Side-chain changes in a nanobody modelled against ExbD

A loop proline, next to an asparagine and flanked by a hydrophobic helical surface, marks this site on the biopolymer transporter ExbD from Sphingomonadaceae. The structures and binding changes described here are computational predictions, not experimental observations.

Target sequence, possibly a single domain: MAMSTGGGGEDAPLSDINTTPLVDVMLGGQCAVFWNQSRVRSQELLQLAVDKLKTEIDRQGGPNAAGLTLPEAHIRGDVNSPYRCIGGTIFTMQQAGFARVGFISEPAPAGG

Starting nanobody (VHH): QVQLQESGGGLVQAGGSLRLSCAASGSISSIKTMGWYRQAPGKEREFVAGIASYDITFYADSVKGRFTISRDNDTVYLQMNSLKPEDTAVYYCAAGLKAYVFRPRDMKYWGQGTQVTVSS

A model of the two together, with the target as the first chain:
């Protein structure tokens, strides 16, 4: 986290301690699945999820690091996402090894 | 009901190599992680290397570049190259039921251990 106080924080942000890493997967219409704003297919999603778990564990100092917090996955679906795509995406993240996978319903893009 | 059987330990000169094997049997479909741990006299057991789903591997910093964990079906291997006297320990194979969890306290099944002695 970048410090905004000109070379030193008198108060470190508490949110840097024990924050759970999050992986966001977006669902669009017609079973579109997006990882970091790029459309991906299910095989690609599985590989990206597995690689993300490895990268995050390594970033935290390895699988035995003190205070290791495994990433959670949030699947954000727009109102037009078919239910089968939601379930398939959840299943793929669980296959990769995410212990907690949540679904978050997103409002349709604003039209008012 | 998982049984783990280690083999491959022994005495080797510094700079040498050994390959440890851990054969898993029983109800192995529930296993999510397998790993190697070691314990020198008077020290706590420490993680050496681990392998998870999709053959994702992890290594302790002290062995990176020298040890390689791999898996073939029900058997996990630890290839130990460029061995040093400080690698002397009893090496244990362990298996766990939670993805990407390798803390000794969280591993469910343990082998009986195999001695590795590296002479200087």
């Amino acid at each position: 986290m970048a410090m905004s106080t000109g070379g030193g924080g008198e108060d470190a942000p508490l949110s840097d301690i024990n924050t759970t890493p999050l992986v966001d997967v977006m669902l669009g219409g017609q079973c579109a699945v997006f990882w970091n704003q790029s459309r991906v297919r299910s095989q690609e999603l599985l590989q990206l999820a597995v690689d993300k778990l490895k990268t995050e564990i390594d970033r935290q100092g390895g699988p035995n690091a003190a205070g290791l917090t495994l990433p959670e996955a949030h699947i954000r679906g727009d109102v037009n996402s078919p239910y089968r795509c939601i379930g398939g995406t959840i299943f793929t993240m669980q296959q990769a090894g995410f212990a907690r996978v949540g679904f978050i319903s997103e409002p349709a893009p604003a039209g008012g | 009901q998982v049984q783990l059987q280690e083999s491959g330990g022994g005495l080797v000169q510094a700079g040498g190599s050994l390959r440890l094997s851990c054969a898993a049997s029983g109800s192995i479909s529930s296993i999510k992680t397998m790993g190697w741990y070691r314990q020198a006299p008077g020290k706590e057991r420490e993680f050496v290397a681990g392998i998870a789903s999709y053959d994702i591997t992890f290594y302790a910093d002290s062995v990176k570049g020298r040890f390689t964990i791999s898996r073939d079906n029900d058997t996990v291997y630890l290839q130990m190259n460029s061995l040093k006297p400080e690698d002397t320990a009893v090496y244990y194979c362990a298996a766990g039921l939670k993805a990407y969890v390798f803390r000794p306290r969280d591993m469910k099944y343990w082998g009986q251990g195999t001695q590795v002695t590296v002479s200087s």

Numbering is sequential along each chain, not by an antibody scheme, and residues belong to the nanobody unless labelled as the target's. Initially, CDR2 lies against target L46, V50, K54 and I57. CDR3 reaches from target L53, A96 and G97 to the loop at target P63–A65, which framework F47 also touches. Each variant is built on and compared with the incumbent, the best design so far.

Variant 1. Y54H/I56V alters CDR2, where Y54 rests on target L46 and V50, and I56 on target V50 and K54. The calculation favors the pair, which becomes the incumbent. H54 preserves the packing and adds a hydrogen bond to the target Q95 backbone, while V56 retains only target K54. Smaller side chains may fit this helix face better, but their contributions cannot be separated.

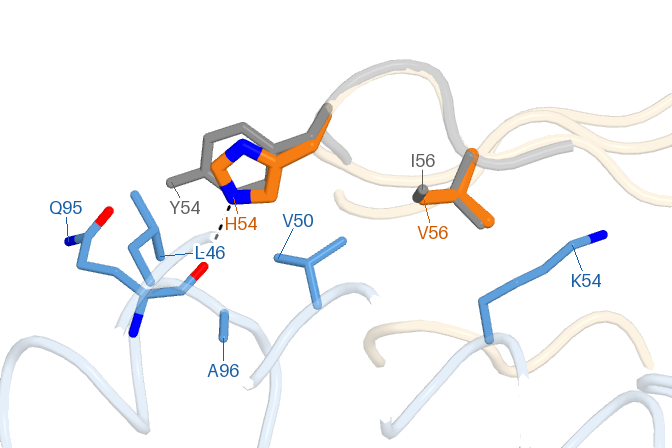
Y54H/I56V beside target L46, V50, K54 and Q95, with old side chains gray, new ones orange and target residues blue. These views use one predicted model apiece and draw its polar contacts as dashes; some don't hold up in repeat predictions, and the text doesn't count them.

Variant 2. H54M/R103N replaces that histidine and a CDR3 arginine whose backbone hydrogen-bonds to target N64. Binding is predicted to be weaker. M54 keeps the packing without the bond to target Q95. Although N103 bonds to the backbone of target P63 and N64, T57 and F58 lose target K54, so the cost may lie in how CDR2 is seated.

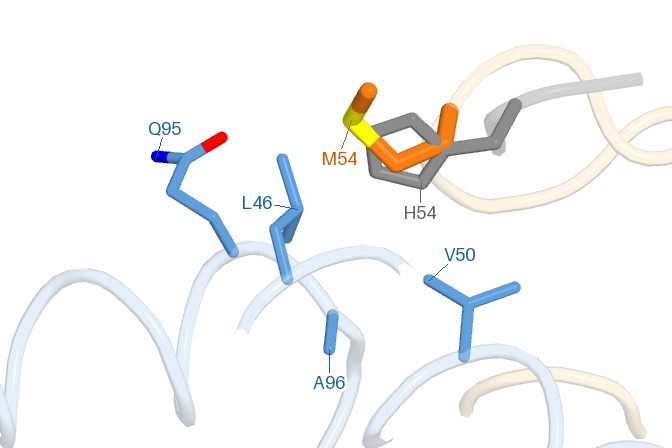
H54M with target L46, V50, Q95 and A96.

Variant 3. A99S/F102Y adds hydroxyls in CDR3, where A99 sits against target G97 and F102 against target P63. The predicted effect is strongly negative. S99 only grazes the target; Y102 packs on target P63 and N64 and bonds to the proline's backbone, while R103 loses its bond to target N64. Neither hydroxyl finds a target partner, which may make shedding water costly.

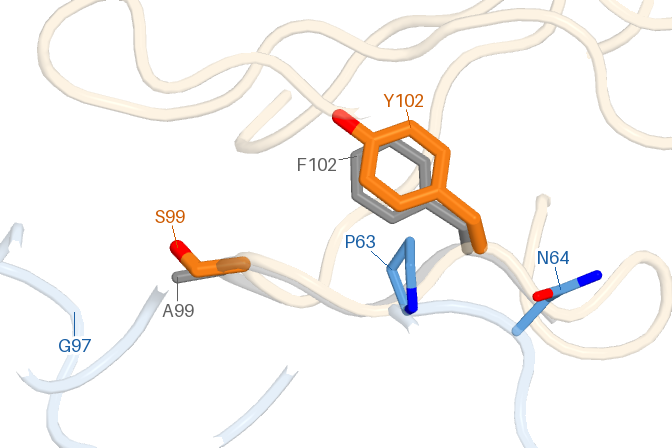
A99S/F102Y near target P63, N64 and G97.

Variant 4. S53L enlarges a CDR2 serine that just brushes target A96. The variant is predicted to bind more tightly and becomes the incumbent. The leucine itself only skims target Q95, A96 and G97, but H54 gains target A96, F102 bonds to the target P63 backbone, and R103 trades its bond to target N64 for one to target A65. The benefit is probably indirect.

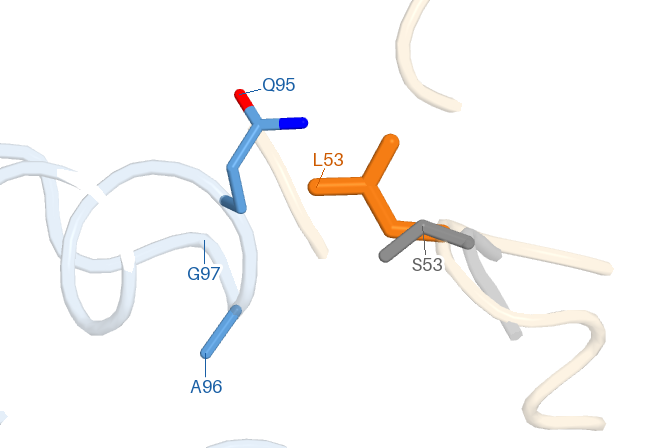
S53L alongside target Q95, A96 and G97.

Variant 5. Y100E/F102A removes two CDR3 rings. Y100 lies on target L53, I57 and G97 and bonds to the target A96 backbone, while F102 covers target P63. The pair is computed to be highly unfavorable. No reliable pose emerges, so new contacts cannot be assigned. A carboxylate plausibly suits the hydrophobic patch poorly, and alanine offers the proline little surface.

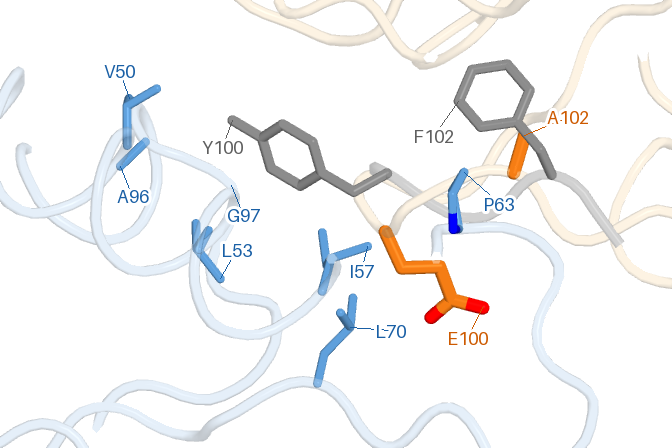
Y100E/F102A, laid onto the earlier design's pose, with target L53, I57, P63 and A96.

Variant 6. V101Y changes a CDR3 valine in marginal contact with target P63, L68 and L70. The calculation disfavors it. Y101 packs against both leucines and Y100 gains target L70, but R103 loses its hold on target A65. The added bulk may shift CDR3 along the target loop.

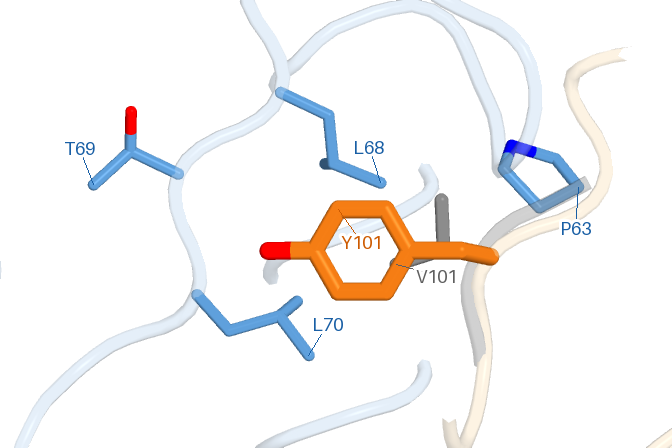
V101Y near target P63, L68 and L70.

Variant 7. R103K exchanges an arginine that now runs along target N64–A66, bonding to the backbone of both alanines. Predicted binding is essentially unchanged, and the incumbent stays. K103 touches only target N64, and F102 loses its backbone bond to target P63. These bonds thus seem dispensable here, perhaps because a long cationic side chain suffices.

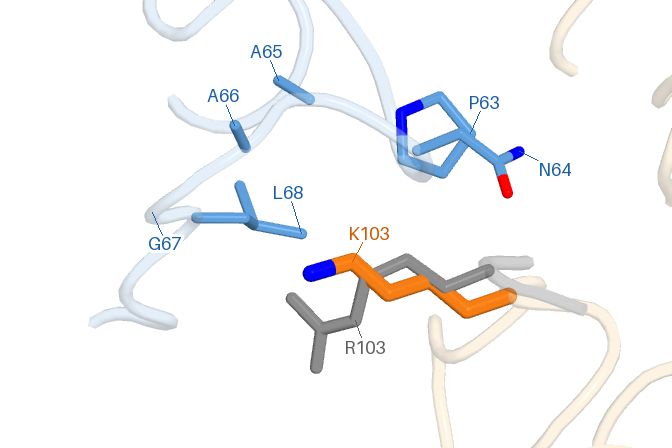
R103K beside target P63, N64, A65 and A66.

Variant 8. L53M/A99Y alters two residues at the edge of the interface, L53 near target Q95–G97 and A99 near target L70 and G97. This variant is predicted to bind more weakly. M53 makes no persistent contact, whereas Y99 packs on target G97. The contacts do not explain the decline.

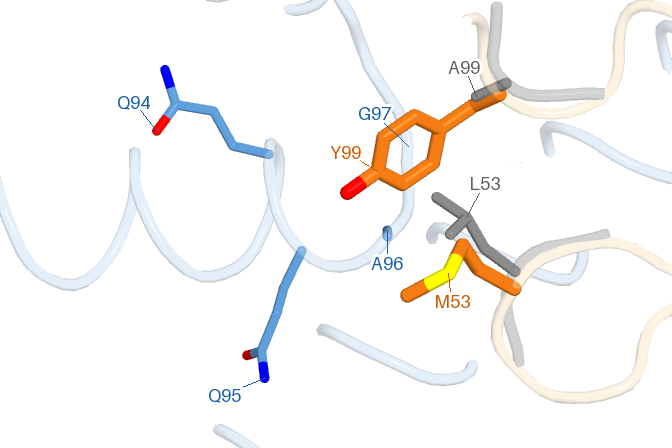
L53M/A99Y with target Q94, Q95, A96 and G97.

Variant 9. A99P/F102M changes the same peripheral alanine and the phenylalanine that covers target P63 and bonds to its backbone. The predicted effect is positive, and both changes pass into the incumbent. Each new residue keeps its predecessor's contacts, and F58 gains target D58. Proline may stiffen CDR3, or flexible methionine may fit the target proline better; neither is tested alone.

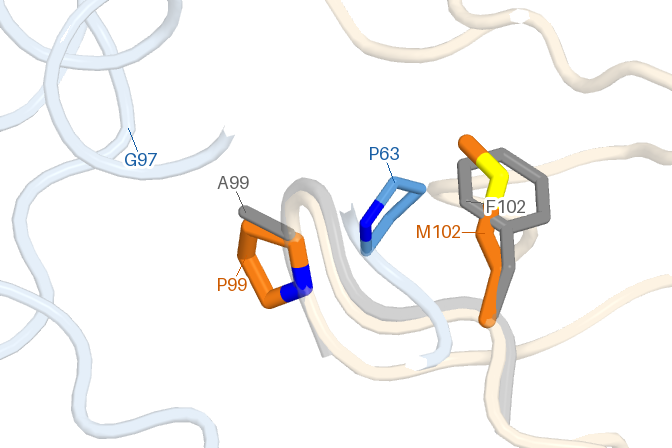
A99P/F102M near target P63 and G97.

Variant 10. Y100T/M102F shortens the tyrosine spanning target L53, I57, A96 and G97, and restores phenylalanine in place of the methionine on target P63. The calculation strongly disfavors it. T100 reaches only target L53 and I57, and F102 packs without the backbone bond. Since earlier incumbents accommodate F102, losing the tyrosine is the likelier cause.

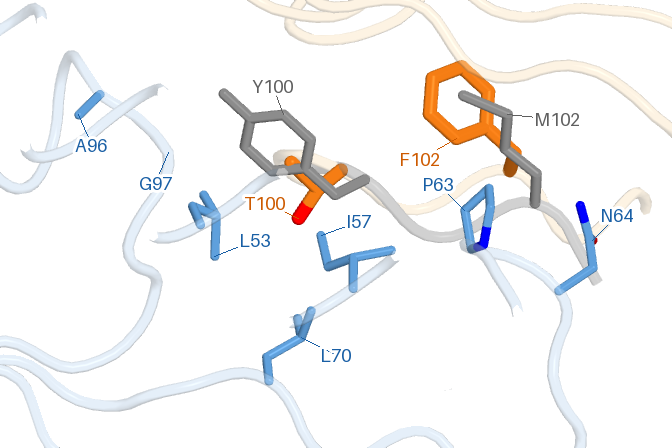
Y100T/M102F with target L53, I57, P63, A96 and G97.

Variant 11. V56F puts a ring in place of the valine against target K54. Much weaker binding is predicted. F56 adds contact with target V50, but H54 loses target L46, T57 its backbone bond to target K54, and F47 its contact with target P63. The ring probably wedges CDR2 out of position.

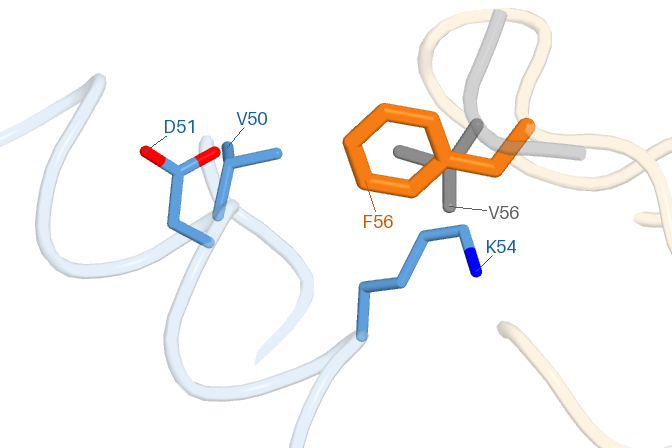
V56F beside target V50, D51 and K54.

Variant 12. F58Y adds a hydroxyl to the CDR2 ring lying on target I57, D58 and P63. The change is computed to be unfavorable. Y58 loses target D58 and gains no hydrogen bond, while F47 slips off target P63 and R103 off target A66. This position seems to have little room for a polar tip.

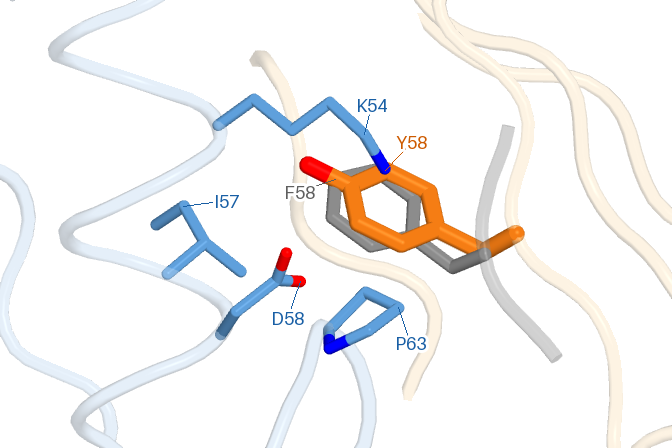
F58Y with target K54, I57, D58 and P63.

Variant 13. V56Q/M102Y replaces the valine on target K54 and the methionine on target P63. The pair is predicted to bind far more weakly. Q56 packs on target V50 and K54 and bonds to the former's backbone, but Y102 lacks the backbone bond to target P63, and F58, V101 and R103 all lose contacts. Bulk at either position could be responsible.

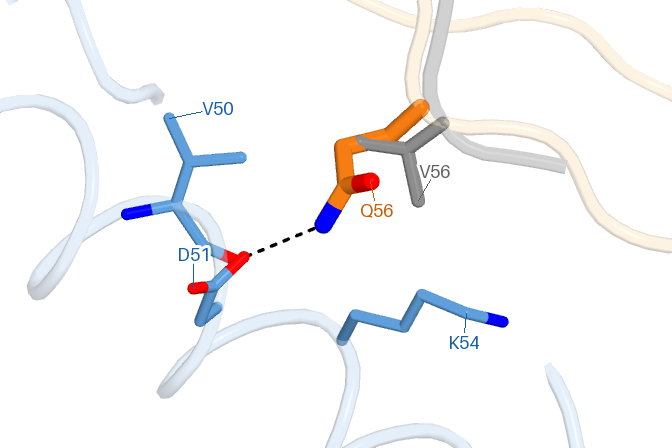
V56Q near target V50, D51 and K54.

Variant 14. F58I/R103W changes the ring on target I57, D58 and P63 together with the arginine along target P63–A66. The predicted effect is large and negative. The model cannot place this variant with confidence. Isoleucine may fail to bridge helix and loop, or tryptophan may crowd the loop.

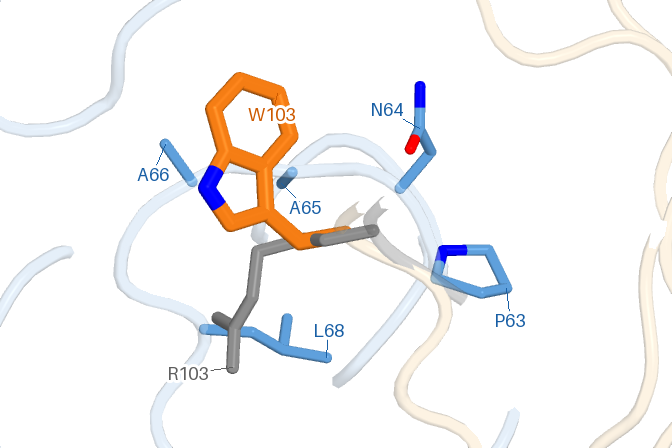
R103W with target P63, N64, A65 and A66.

Variant 15. F58D/R103Y revisits the same two residues on either side of target P63. It is disfavored by the calculation. Y103 keeps the loop packing and the backbone bond to the proline, but not the bonds to target A65 and A66. The new aspartate touches only target P63, and F47, T57 and Y100 lose contacts. Lost hydrophobic surface and repulsion from target D58 are plausible causes.

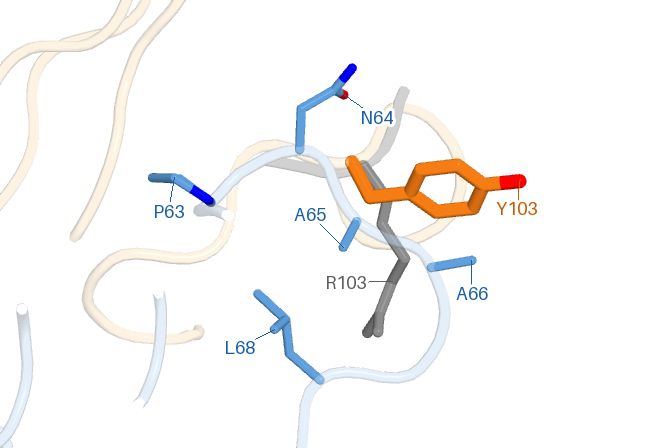
R103Y beside target P63, N64, A65 and A66.

Variant 16. H54F replaces the histidine that packs on target L46, V50 and A96 and bonds to the target Q95 backbone. The calculation finds little difference, so histidine is retained. F54 packs against all these residues without the hydrogen bond, suggesting that a fitting ring matters more than its polarity.

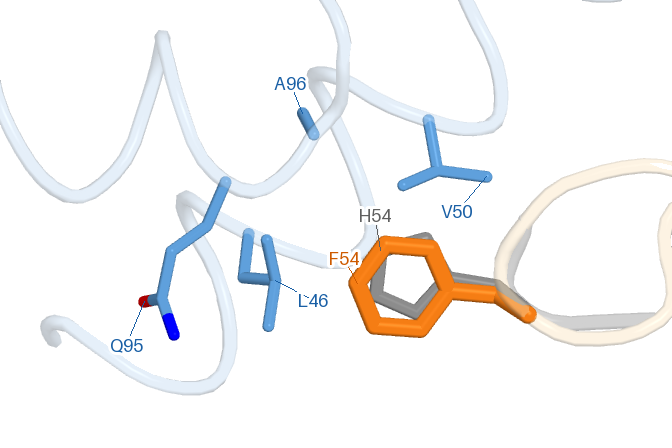
H54F with target L46, V50, Q95 and A96, the old binder laid onto the new pose.

Variant 17. H54E/Y100Q exchanges that histidine and the tyrosine on target L53, I57, A96 and G97. The result is computed to be unfavorable. E54 touches target L46, Q47 and V50 but loses target Q95 and A96. Q100 still packs on target L53 and I57 and bonds to the backbone of target V50 and A96, yet such bonds apparently cannot make up for the lost rings.

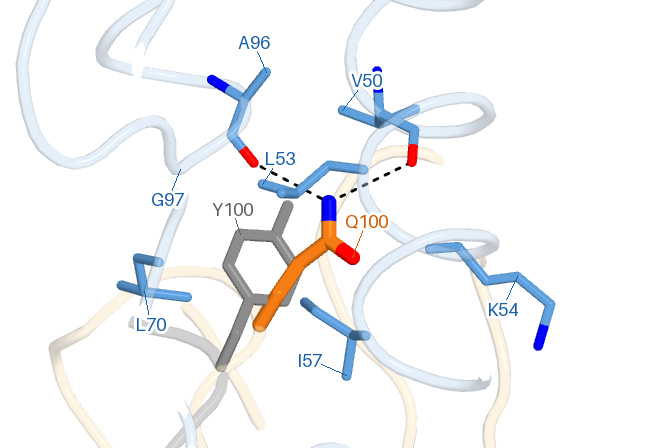
Y100Q among target V50, L53, I57, A96 and G97.

The best design overall is variant 9, carrying S53L/Y54H/I56V/A99P/F102M. It is predicted to bind far more tightly than the starting nanobody, with a confidently modelled interface.

Final sequence: QVQLQESGGGLVQAGGSLRLSCAASGSISSIKTMGWYRQAPGKEREFVAGIALHDVTFYADSVKGRFTISRDNDTVYLQMNSLKPEDTAVYYCAAGLKPYVMRPRDMKYWGQGTQVTVSS

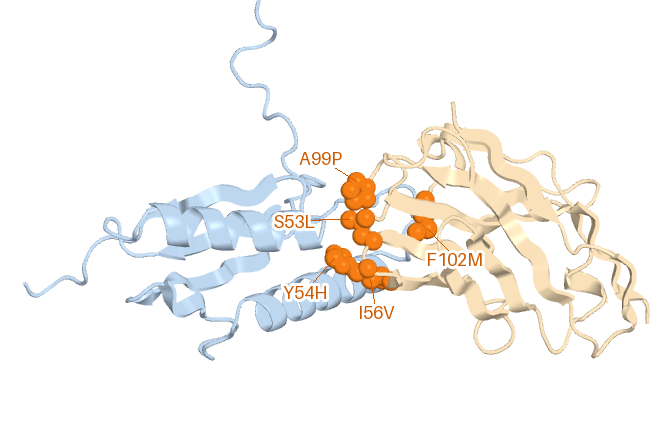
The final complex, with the target pale blue, the nanobody pale orange and side chains differing from the start as orange spheres.

The predictions favor hydrophobic packing supported by hydrogen bonds to the target backbone. On the helical surface, they favor histidine or phenylalanine at 54 against target L46 and V50, a compact valine at 56 beside target K54, and tyrosine at 100 across target L53, I57 and G97. Target P63 is best enclosed by F47, F58 and a nonpolar residue at 102, methionine in the best design. Arginine and lysine serve about equally at 103, next to target N64. At the rim, leucine is favored at 53, and proline at 99 in combination with M102.

The calculation argues against large rings at 56 and 101 and a hydroxyl on the ring at 58. Variants that replace Y100, put tyrosine at 102 or put an acid at 54 or 58 are also disfavored, although each carries a second change. Extra contacts at one position are a poor guide to predicted binding when neighbouring residues lose theirs.